Substitutions in a nanobody against a hemerythrin-like protein

The target is a hemerythrin-like domain-containing protein from a Nitrospirota bacterium.

Target sequence: MRTIEWDDKFILKIEKLDDQHKEMFDLLRRLGETMGEKEGQSAIYDDLIDLAQTHFESEEEMMEQFGYSDYQLHTDEHNFLLEVASNFKEKLELKGQPMREGDMAFLLDWLEIHILGADKKLGEFLTGRGVK

Starting nanobody, numbered sequentially along the chain: QVQLVESGGGLVQAGGSLRLSCVVSGSISGKYIVGWYRQAPGKQRELVAAIISSGITHYVDSVKGRFTISKDNAKKTVYLQMNSLKPEDTADYFCNLEALNRGYLNVWGQGTQVTVSS

Predicted structure:
């Protein structure tokens, strides 16, 4: 099983965003600990969706404030996560189907690509403009 | 420079099948995700299926069991096999690539139209 932990490679140097990313990794780790059981997953999905929406709103507000040219592409990636997470929650609640190890690997790979790709690019843009 | 070209759309009767292709031009190394999306007239674009570089897939419930996403690394092609098509599957279908390829890439194809007649 792949280790689900925060790593310094994910640091953007934007304190609010880095803290939110750390919390996302913690929620995914806790979700992974519920593997194969439906009990407890629904509450963790709710927390993940709420955190993701808050985090994405924070990034989108910063992108709008500074006129970031890749706003739509970045927002498309956010919508992808929200759709996937909602689908997993729906499968649990309507069909009793808990998340499996492959589903977790999918989410972790997405998160790595998103943070090291789109978020790093945004972070470089923001830090270049003095955002902390 | 990486580009995506979709093909394989067309008109098909309900219950029929189509295979969409997304050909990736250019070099991709490292981790990536390819997603198939669709957009019906007057609706928002929605995810249909996705595949990551390791081969793990994700499907939305409305297509699970009917659609299969797959890849051919040698041909740099991602396929969407669509079986048991329904009129509600009518849409423009787009592929999207997100990759850590010399930094970061996010590219969309131009789309291919699928029309399912009753």
């Amino acid at each position: 099983m792949r280790t689900i932990e925060w790593d310094d490679k994910f640091i953007l140097k934007i304190e609010k965003l880095d803290d939110q990313h750390k919390e996302m990794f913690d929620l995914l780790r806790r979700l992974g600990e519920t593997m194969g059981e439906k009990e407890g997953q629904s509450a963790i999905y709710d927390d993940l969706i709420d955190l993701a929406q808050t985090h994405f709103e924070s990034e989108e507000e910063m992108m709008e404030q500074f006129g970031y040219s890749d706003y739509q592409l970045h927002t498309d990636e956010h919508n992808f996560l929200l759709e996937v997470a909602s689908n997993f929650k729906e499968k649990l609640e309507l069909k009793g189907q808990p998340m499996r190890e492959g589903d977790m690997a999918f989410l972790l790979d997405w998160l790595e690509i998103h943070i090291l790709g789109a978020d790093k690019k945004l972070g470089e843009f923001l830090t270049g403009r003095g955002v902390k | 420079q990486v580009q995506l070209v979709e093909s394989g759309g067309g008109l098909v009767q309900a219950g029929g099948s189509l295979r969409l292709s997304c050909v990736v031009s250019g070099s991709i190394s490292g981790k990536y995700i390819v997603g198939w999306y669709r957009q019906a007239p007057g609706k928002q674009r929605e995810l249909v299926a996705a595949i990551i570089s390791s081969g793990i897939t994700h499907y939305v419930d409305s297509v699970k069991g009917r659609f299969t996403i797959s890849k051919d690394n040698a041909k740099k092609t991602v396929y969407l096999q669509m079986n048991s098509l329904k009129p509600e599957d009518t849409a423009d279908y787009f592929c999207n690539l997100e990759a850590l390829n010399r930094g970061y890439l996010n590219v969309w194809g131009q789309g291919t139209q699928v029309t399912v007649s009753s």

All structures and binding effects described here come from computation, not experiment.

1. The first mutant has methionine in place of Ala99 and lysine in place of Leu100, both in the nanobody's CDR3. On this prediction, the pair would weaken binding, so the starting sequence remains the working design. Ala99 grazes target Ile113, whereas methionine finds no steady partner. Lysine keeps the leucine's contacts with target Ile113 and Leu116 but brings a charge to these nonpolar side chains. Either substitution could be responsible.

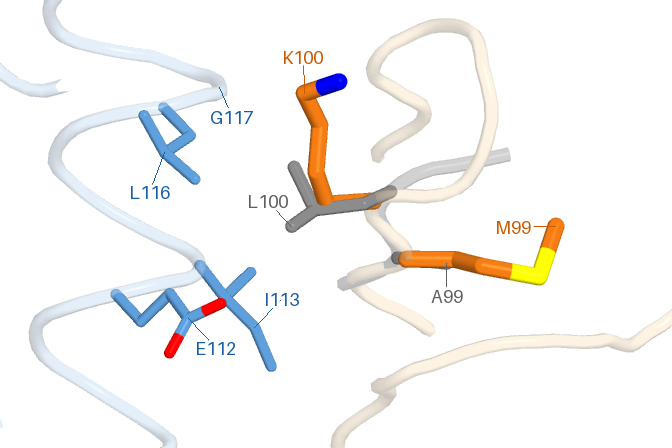
Lysine in place of Leu100 and methionine in place of Ala99, near target Ile113 and Leu116, with old side chains gray, new ones orange and target residues blue. Here and below, any dashes link polar atoms that lie close in one sampled model; the description keeps to bonds found in a majority of the models.

2. Threonine in place of Ile56, in CDR2, is annotated as reducing predicted affinity. Both side chains rest against target Gly102 and Phe106, but the smaller, more polar threonine probably suits the aromatic ring less well. Contacts also disappear elsewhere, including a salt bridge from binder Asp61 to target Lys95.

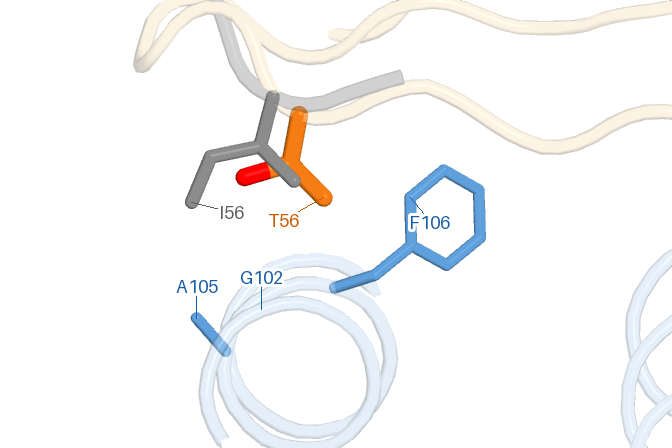
Threonine in place of Ile56, with target Gly102, Ala105 and Phe106.

3. The CDR1 mutant with phenylalanine in place of Tyr32 and arginine in place of Ile33 is expected to bind far less avidly than the working design. Tyr32 only brushes target Ile113, while Ile33 nestles against target Trp110 and Ile113. A charge on that hydrophobic patch is a plausible cause, but the mutant cannot be placed reliably on the target, and the two effects are not separated.

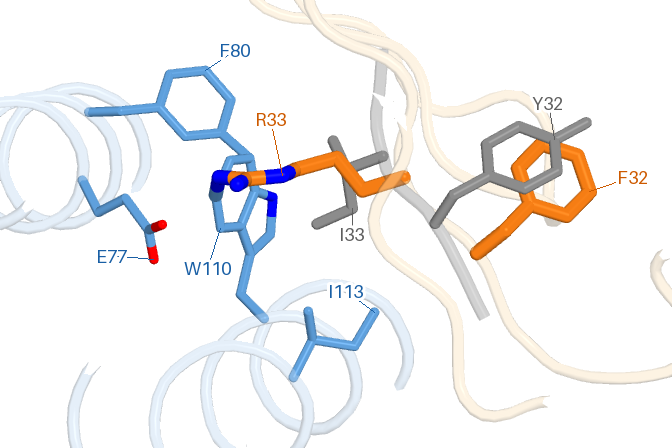
Arginine in place of Ile33 and phenylalanine in place of Tyr32, with target Phe80, Trp110 and Ile113.

4. Asparagine in place of Lys31, in CDR1, would make binding much weaker on this prediction. The lysine lies along target Ile113 and forms salt bridges with target Asp109 and Glu112. Asparagine, shorter and neutral, reaches only Asp109, with which it forms a hydrogen bond. The salt bridges appear to outweigh any repulsion between the lysine and nearby target Arg2.

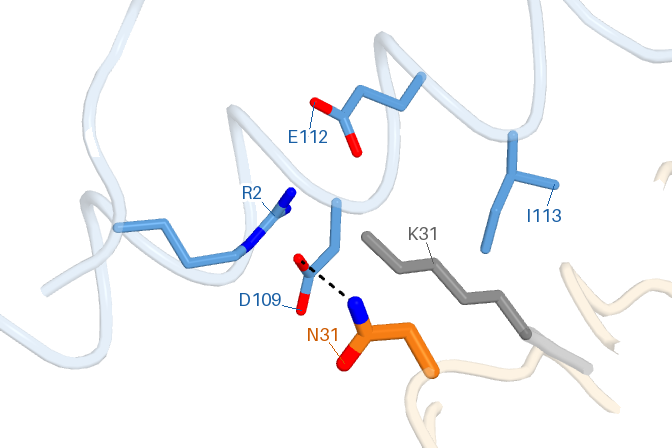
Asparagine in place of Lys31, with target Arg2, Asp109, Glu112 and Ile113.

5. For glutamine in place of Tyr32, in CDR1, the computed annotation is affinity-enhancing, and this mutant becomes the working design. Old and new residues alike make only glancing contact with target Ile113, and binder Trp108 loses its contact with target Asp76. The contacts do not explain the gain.

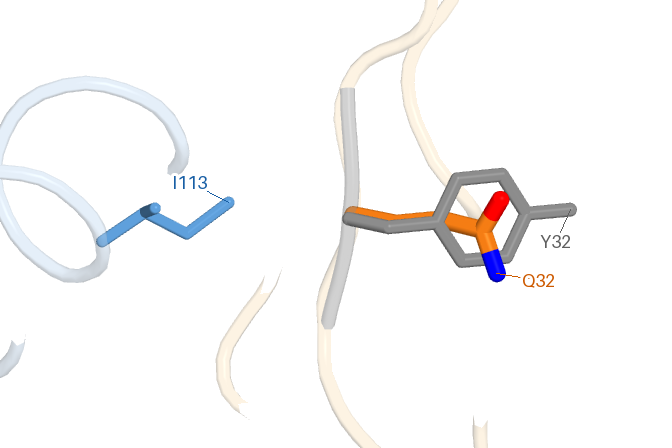
Glutamine in place of Tyr32, with target Ile113.

6. With serine in place of Lys31 in CDR1 and arginine in place of Asn106 in CDR3, the nanobody is predicted to bind far less avidly than the working design. No dependable bound structure emerges. Serine cannot reproduce the salt bridges to target Asp109 and Glu112, and arginine may disturb the hydrogen bond from position 106 to target Glu77. The result agrees with mutant 4, although both substitutions may contribute.

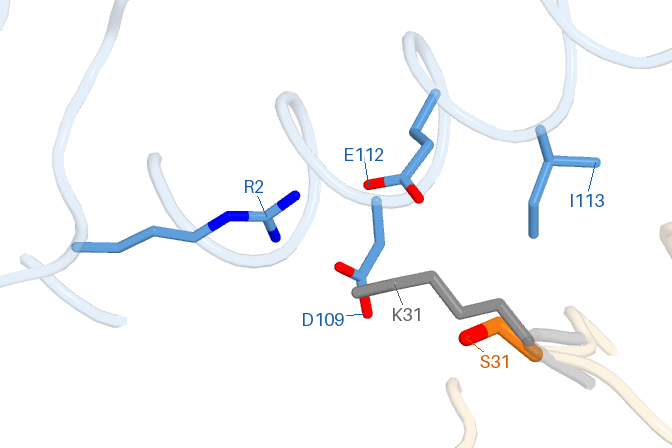
Serine in place of Lys31, overlaid on the earlier design's pose, with target Asp109 and Glu112.

7. As modelled, phenylalanine in place of His58, in CDR2, would weaken binding. Histidine touches target Val84, Asn87 and Phe106 and forms a hydrogen bond with Asn87. Phenylalanine adds target Phe88 to these neighbours but cannot make that bond, and the backbone hydrogen bond between binder Leu47 and target Glu83 also goes. In this background, the added contacts may not repay those losses.

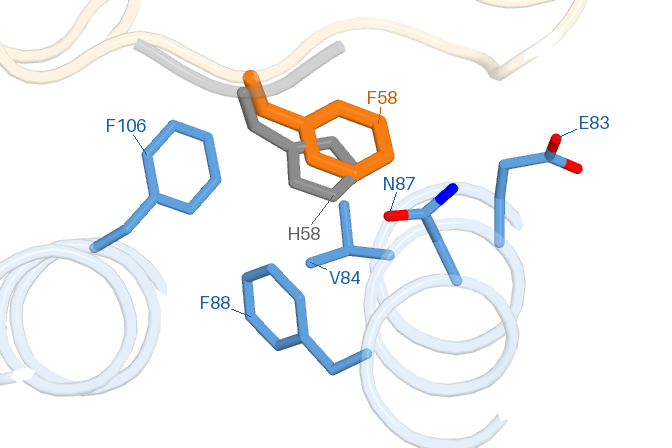
Phenylalanine in place of His58, with target Val84, Asn87, Phe88 and Phe106.

8. Serine in place of Leu100, in CDR3, is annotated as neutral for predicted affinity and is not carried forward. Serine still meets target Ile113 and Leu116, which suggests that this spot does not require a large hydrophobic side chain despite its nonpolar neighbours.

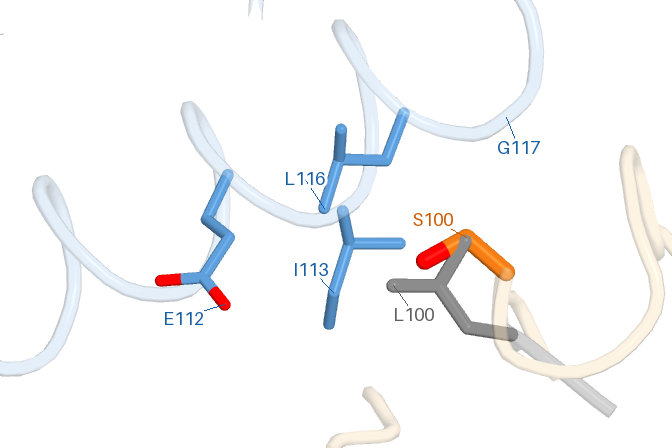
Serine in place of Leu100, with target Ile113 and Leu116.

9. The mutant with leucine in place of Glu98, in CDR3, is expected to bind more avidly than the working design, and succeeds it. The glutamate sits against target Glu77, bringing two negative charges together. Leucine keeps the contact without the charge, so relief of repulsion is the likely reason for the gain.

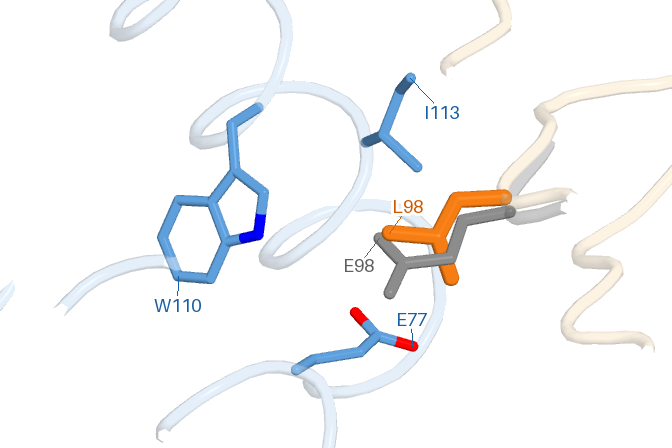
Leucine in place of Glu98, with target Glu77, Trp110 and Ile113.

10. On this prediction, glutamate in place of Ile52, in CDR2, would make binding weaker. Isoleucine lies against target Phe106 and Asp109. Glutamate still reaches the ring but sets its carboxylate near Asp109, probably creating the kind of repulsion that the previous substitution removes.

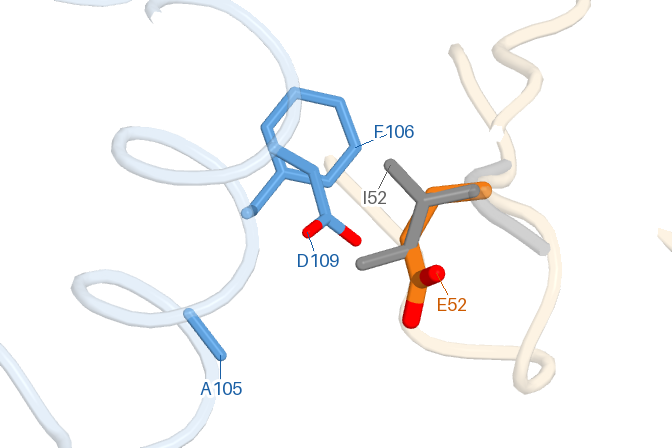
Glutamate in place of Ile52, with target Phe106 and Asp109.

11. Asparagine in place of Ile51 and tyrosine in place of Ile52, both in CDR2, are together computed to be strongly affinity-reducing. Position 51 loses its faint contact with target Phe106. Tyrosine still touches that ring, but binder Ala50 and His58 no longer do, and the salt bridge from binder Lys31 to target Asp109 breaks. Either the bulky tyrosine or the polar asparagine could be shifting how the loop sits.

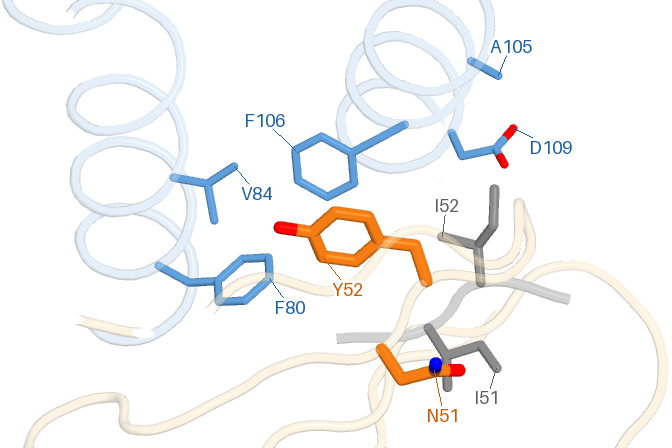
Tyrosine in place of Ile52 and asparagine in place of Ile51, with target Phe106 and Asp109.

12. With leucine in place of Tyr104, in CDR3, the mutant is predicted to bind less avidly than the working design. Both residues cover target Gly117 and Ala118, but only tyrosine extends to target Glu77 and forms a hydrogen bond with it. Its reach and hydroxyl group seem to supply something that nonpolar contact alone does not.

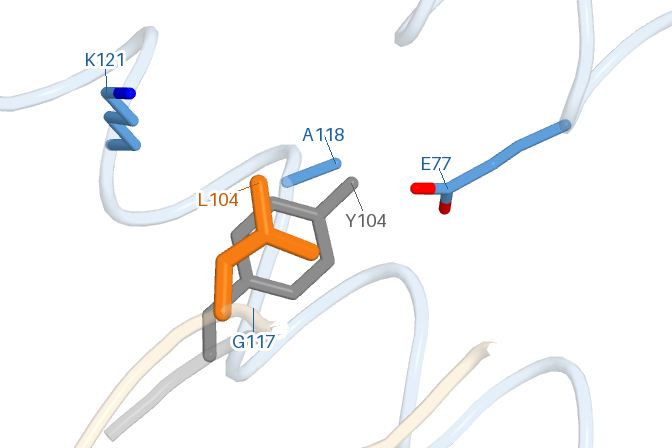
Leucine in place of Tyr104, with target Glu77, Gly117 and Ala118.

13. Phenylalanine in place of His58, combined with serine in place of Leu100, would strengthen binding on this prediction, and both enter the working design. Phenylalanine keeps the contacts with target Val84, Asn87, Phe88 and Phe106 while giving up the hydrogen bond, and serine stays against target Ile113 and Leu116. Binder Ile33 now reaches target Phe80, and framework Leu47 and Val60 settle against target Glu83, suggesting a closer overall fit. Neither substitution helps alone in mutants 7 and 8, but those lack Leu98, so the gain may reflect the pairing or the changed background.

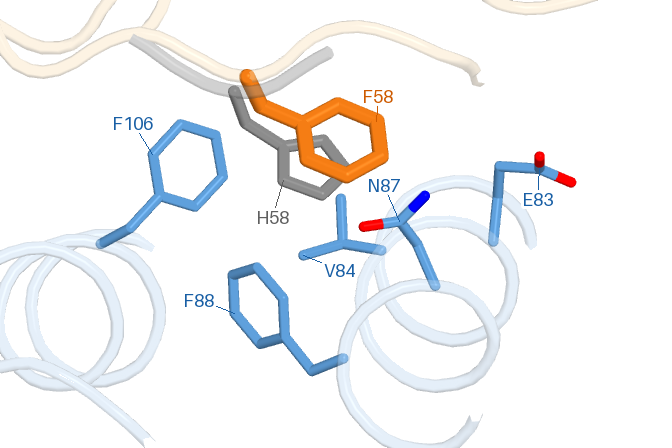
Phenylalanine in place of His58, with target Glu83, Val84, Asn87, Phe88 and Phe106.

14. For lysine in place of Ile33, in CDR1, the computed annotation is strongly affinity-reducing. Isoleucine fits among target Phe80, Trp110 and Ile113, whereas the mutant yields no trustworthy binding arrangement. The likely cost is burying a charge among hydrophobic side chains, as suspected for arginine in mutant 3.

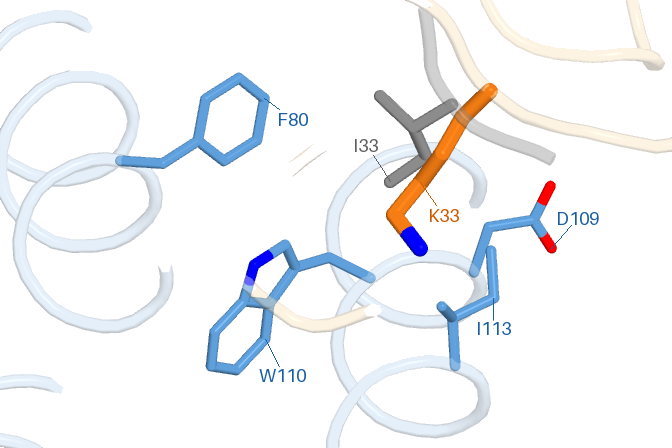
Lysine in place of Ile33, overlaid on the earlier design's pose, with target Phe80, Trp110 and Ile113.

15. The mutant with valine in place of Ile33 and tryptophan in place of Asn106 is expected to bind much less avidly than the working design. The shorter valine loses target Trp110 and only skims target Phe80, Phe106 and Ile113. Tryptophan leans on target Leu73, Asp76 and Glu77 but forfeits the asparagine's hydrogen bonds to Glu77 and the Leu73 backbone. Looser packing, lost hydrogen bonds or both could account for the drop.

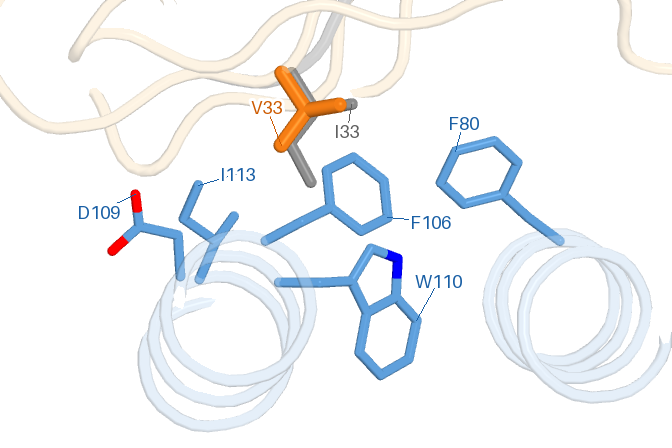
Valine in place of Ile33, with target Phe80, Phe106, Trp110 and Ile113.

16. As modelled, glycine in place of Ser100, in CDR3, would leave binding about the same, and serine stays. Contact with target Ile113 and Leu116 becomes marginal, while binder Asp61 gains a salt bridge to target Lys95. As in mutant 8, bulk at position 100 appears to contribute little.

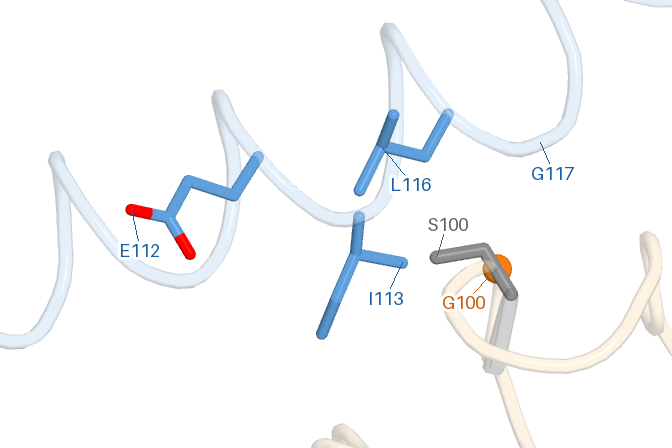
Glycine in place of Ser100, with target Ile113, Leu116 and Gly117.

17. Phenylalanine in place of Gln32, in CDR1, is computed to be affinity-neutral, so glutamine is kept. Each scarcely reaches target Ile113. Because a ring is tolerated here, the gain in mutant 5 is hard to ascribe simply to removing one, and arginine becomes the likelier cause of the loss in mutant 3.

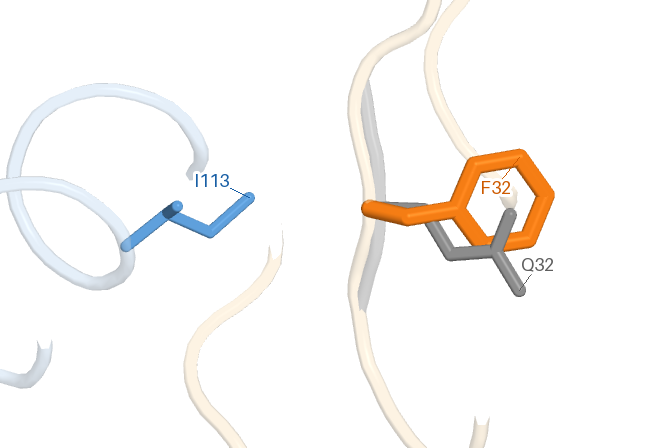
Phenylalanine in place of Gln32, with target Ile113.

18. With leucine in place of Phe58 and glutamate in place of Asn106, the mutant is predicted to bind far less avidly than the working design. Its position on the target is uncertain, so only the old contacts offer clues. Leucine may fit less well beside target Phe88 and Phe106, and glutamate would put a negative charge where asparagine forms a hydrogen bond with target Glu77. Neither substitution is tested alone.

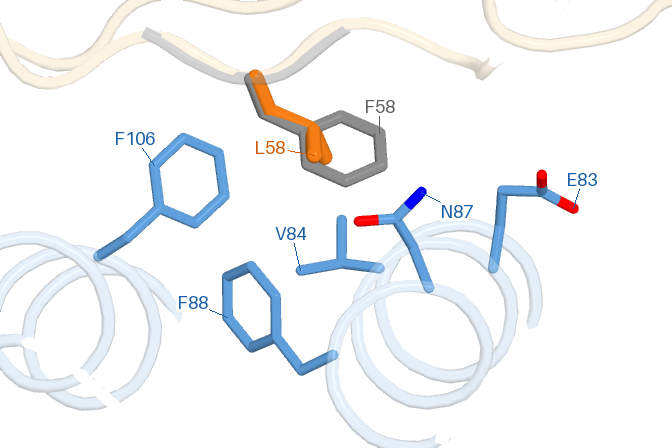
Leucine in place of Phe58, overlaid on the earlier design's pose, with target Val84, Phe88 and Phe106.

The best design overall is mutant 13, which carries Gln32, Phe58, Leu98 and Ser100. It is predicted to bind far better than the starting nanobody, and its interface is modelled with confidence.

Final sequence: QVQLVESGGGLVQAGGSLRLSCVVSGSISGKQIVGWYRQAPGKQRELVAAIISSGITFYVDSVKGRFTISKDNAKKTVYLQMNSLKPEDTADYFCNLLASNRGYLNVWGQGTQVTVSS

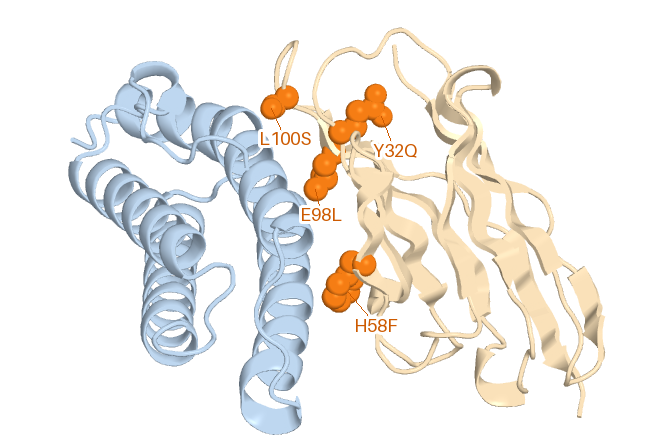
The whole final complex, with the target pale blue, the binder pale orange and side chains that differ from the start as orange spheres.

The predictions favor a binder that covers the hydrophobic face of the target's helices with well-fitted nonpolar side chains. Binder Ile33 serves target Phe80, Trp110 and Ile113, while isoleucines at binder positions 52 and 56 suit the region around target Phe106 and Gly102. Phenylalanine at binder position 58 is favored only conditionally, in the company of Leu98 and Ser100.

Around that face, the predictions favor partners for the target's acidic residues. Binder Lys31 pairs with target Asp109 and Glu112, and target Glu77 is best met by hydrogen bonds from binder Tyr104 and Asn106, with an uncharged leucine at position 98. There is more latitude at binder position 100, where a small residue suffices, and at position 32, where glutamine and phenylalanine fare alike. The changes to avoid in the binder, on these predictions, are a positive charge at position 33, a negative charge at 52 or 98, and the loss of the polar contacts made by Lys31 and Tyr104.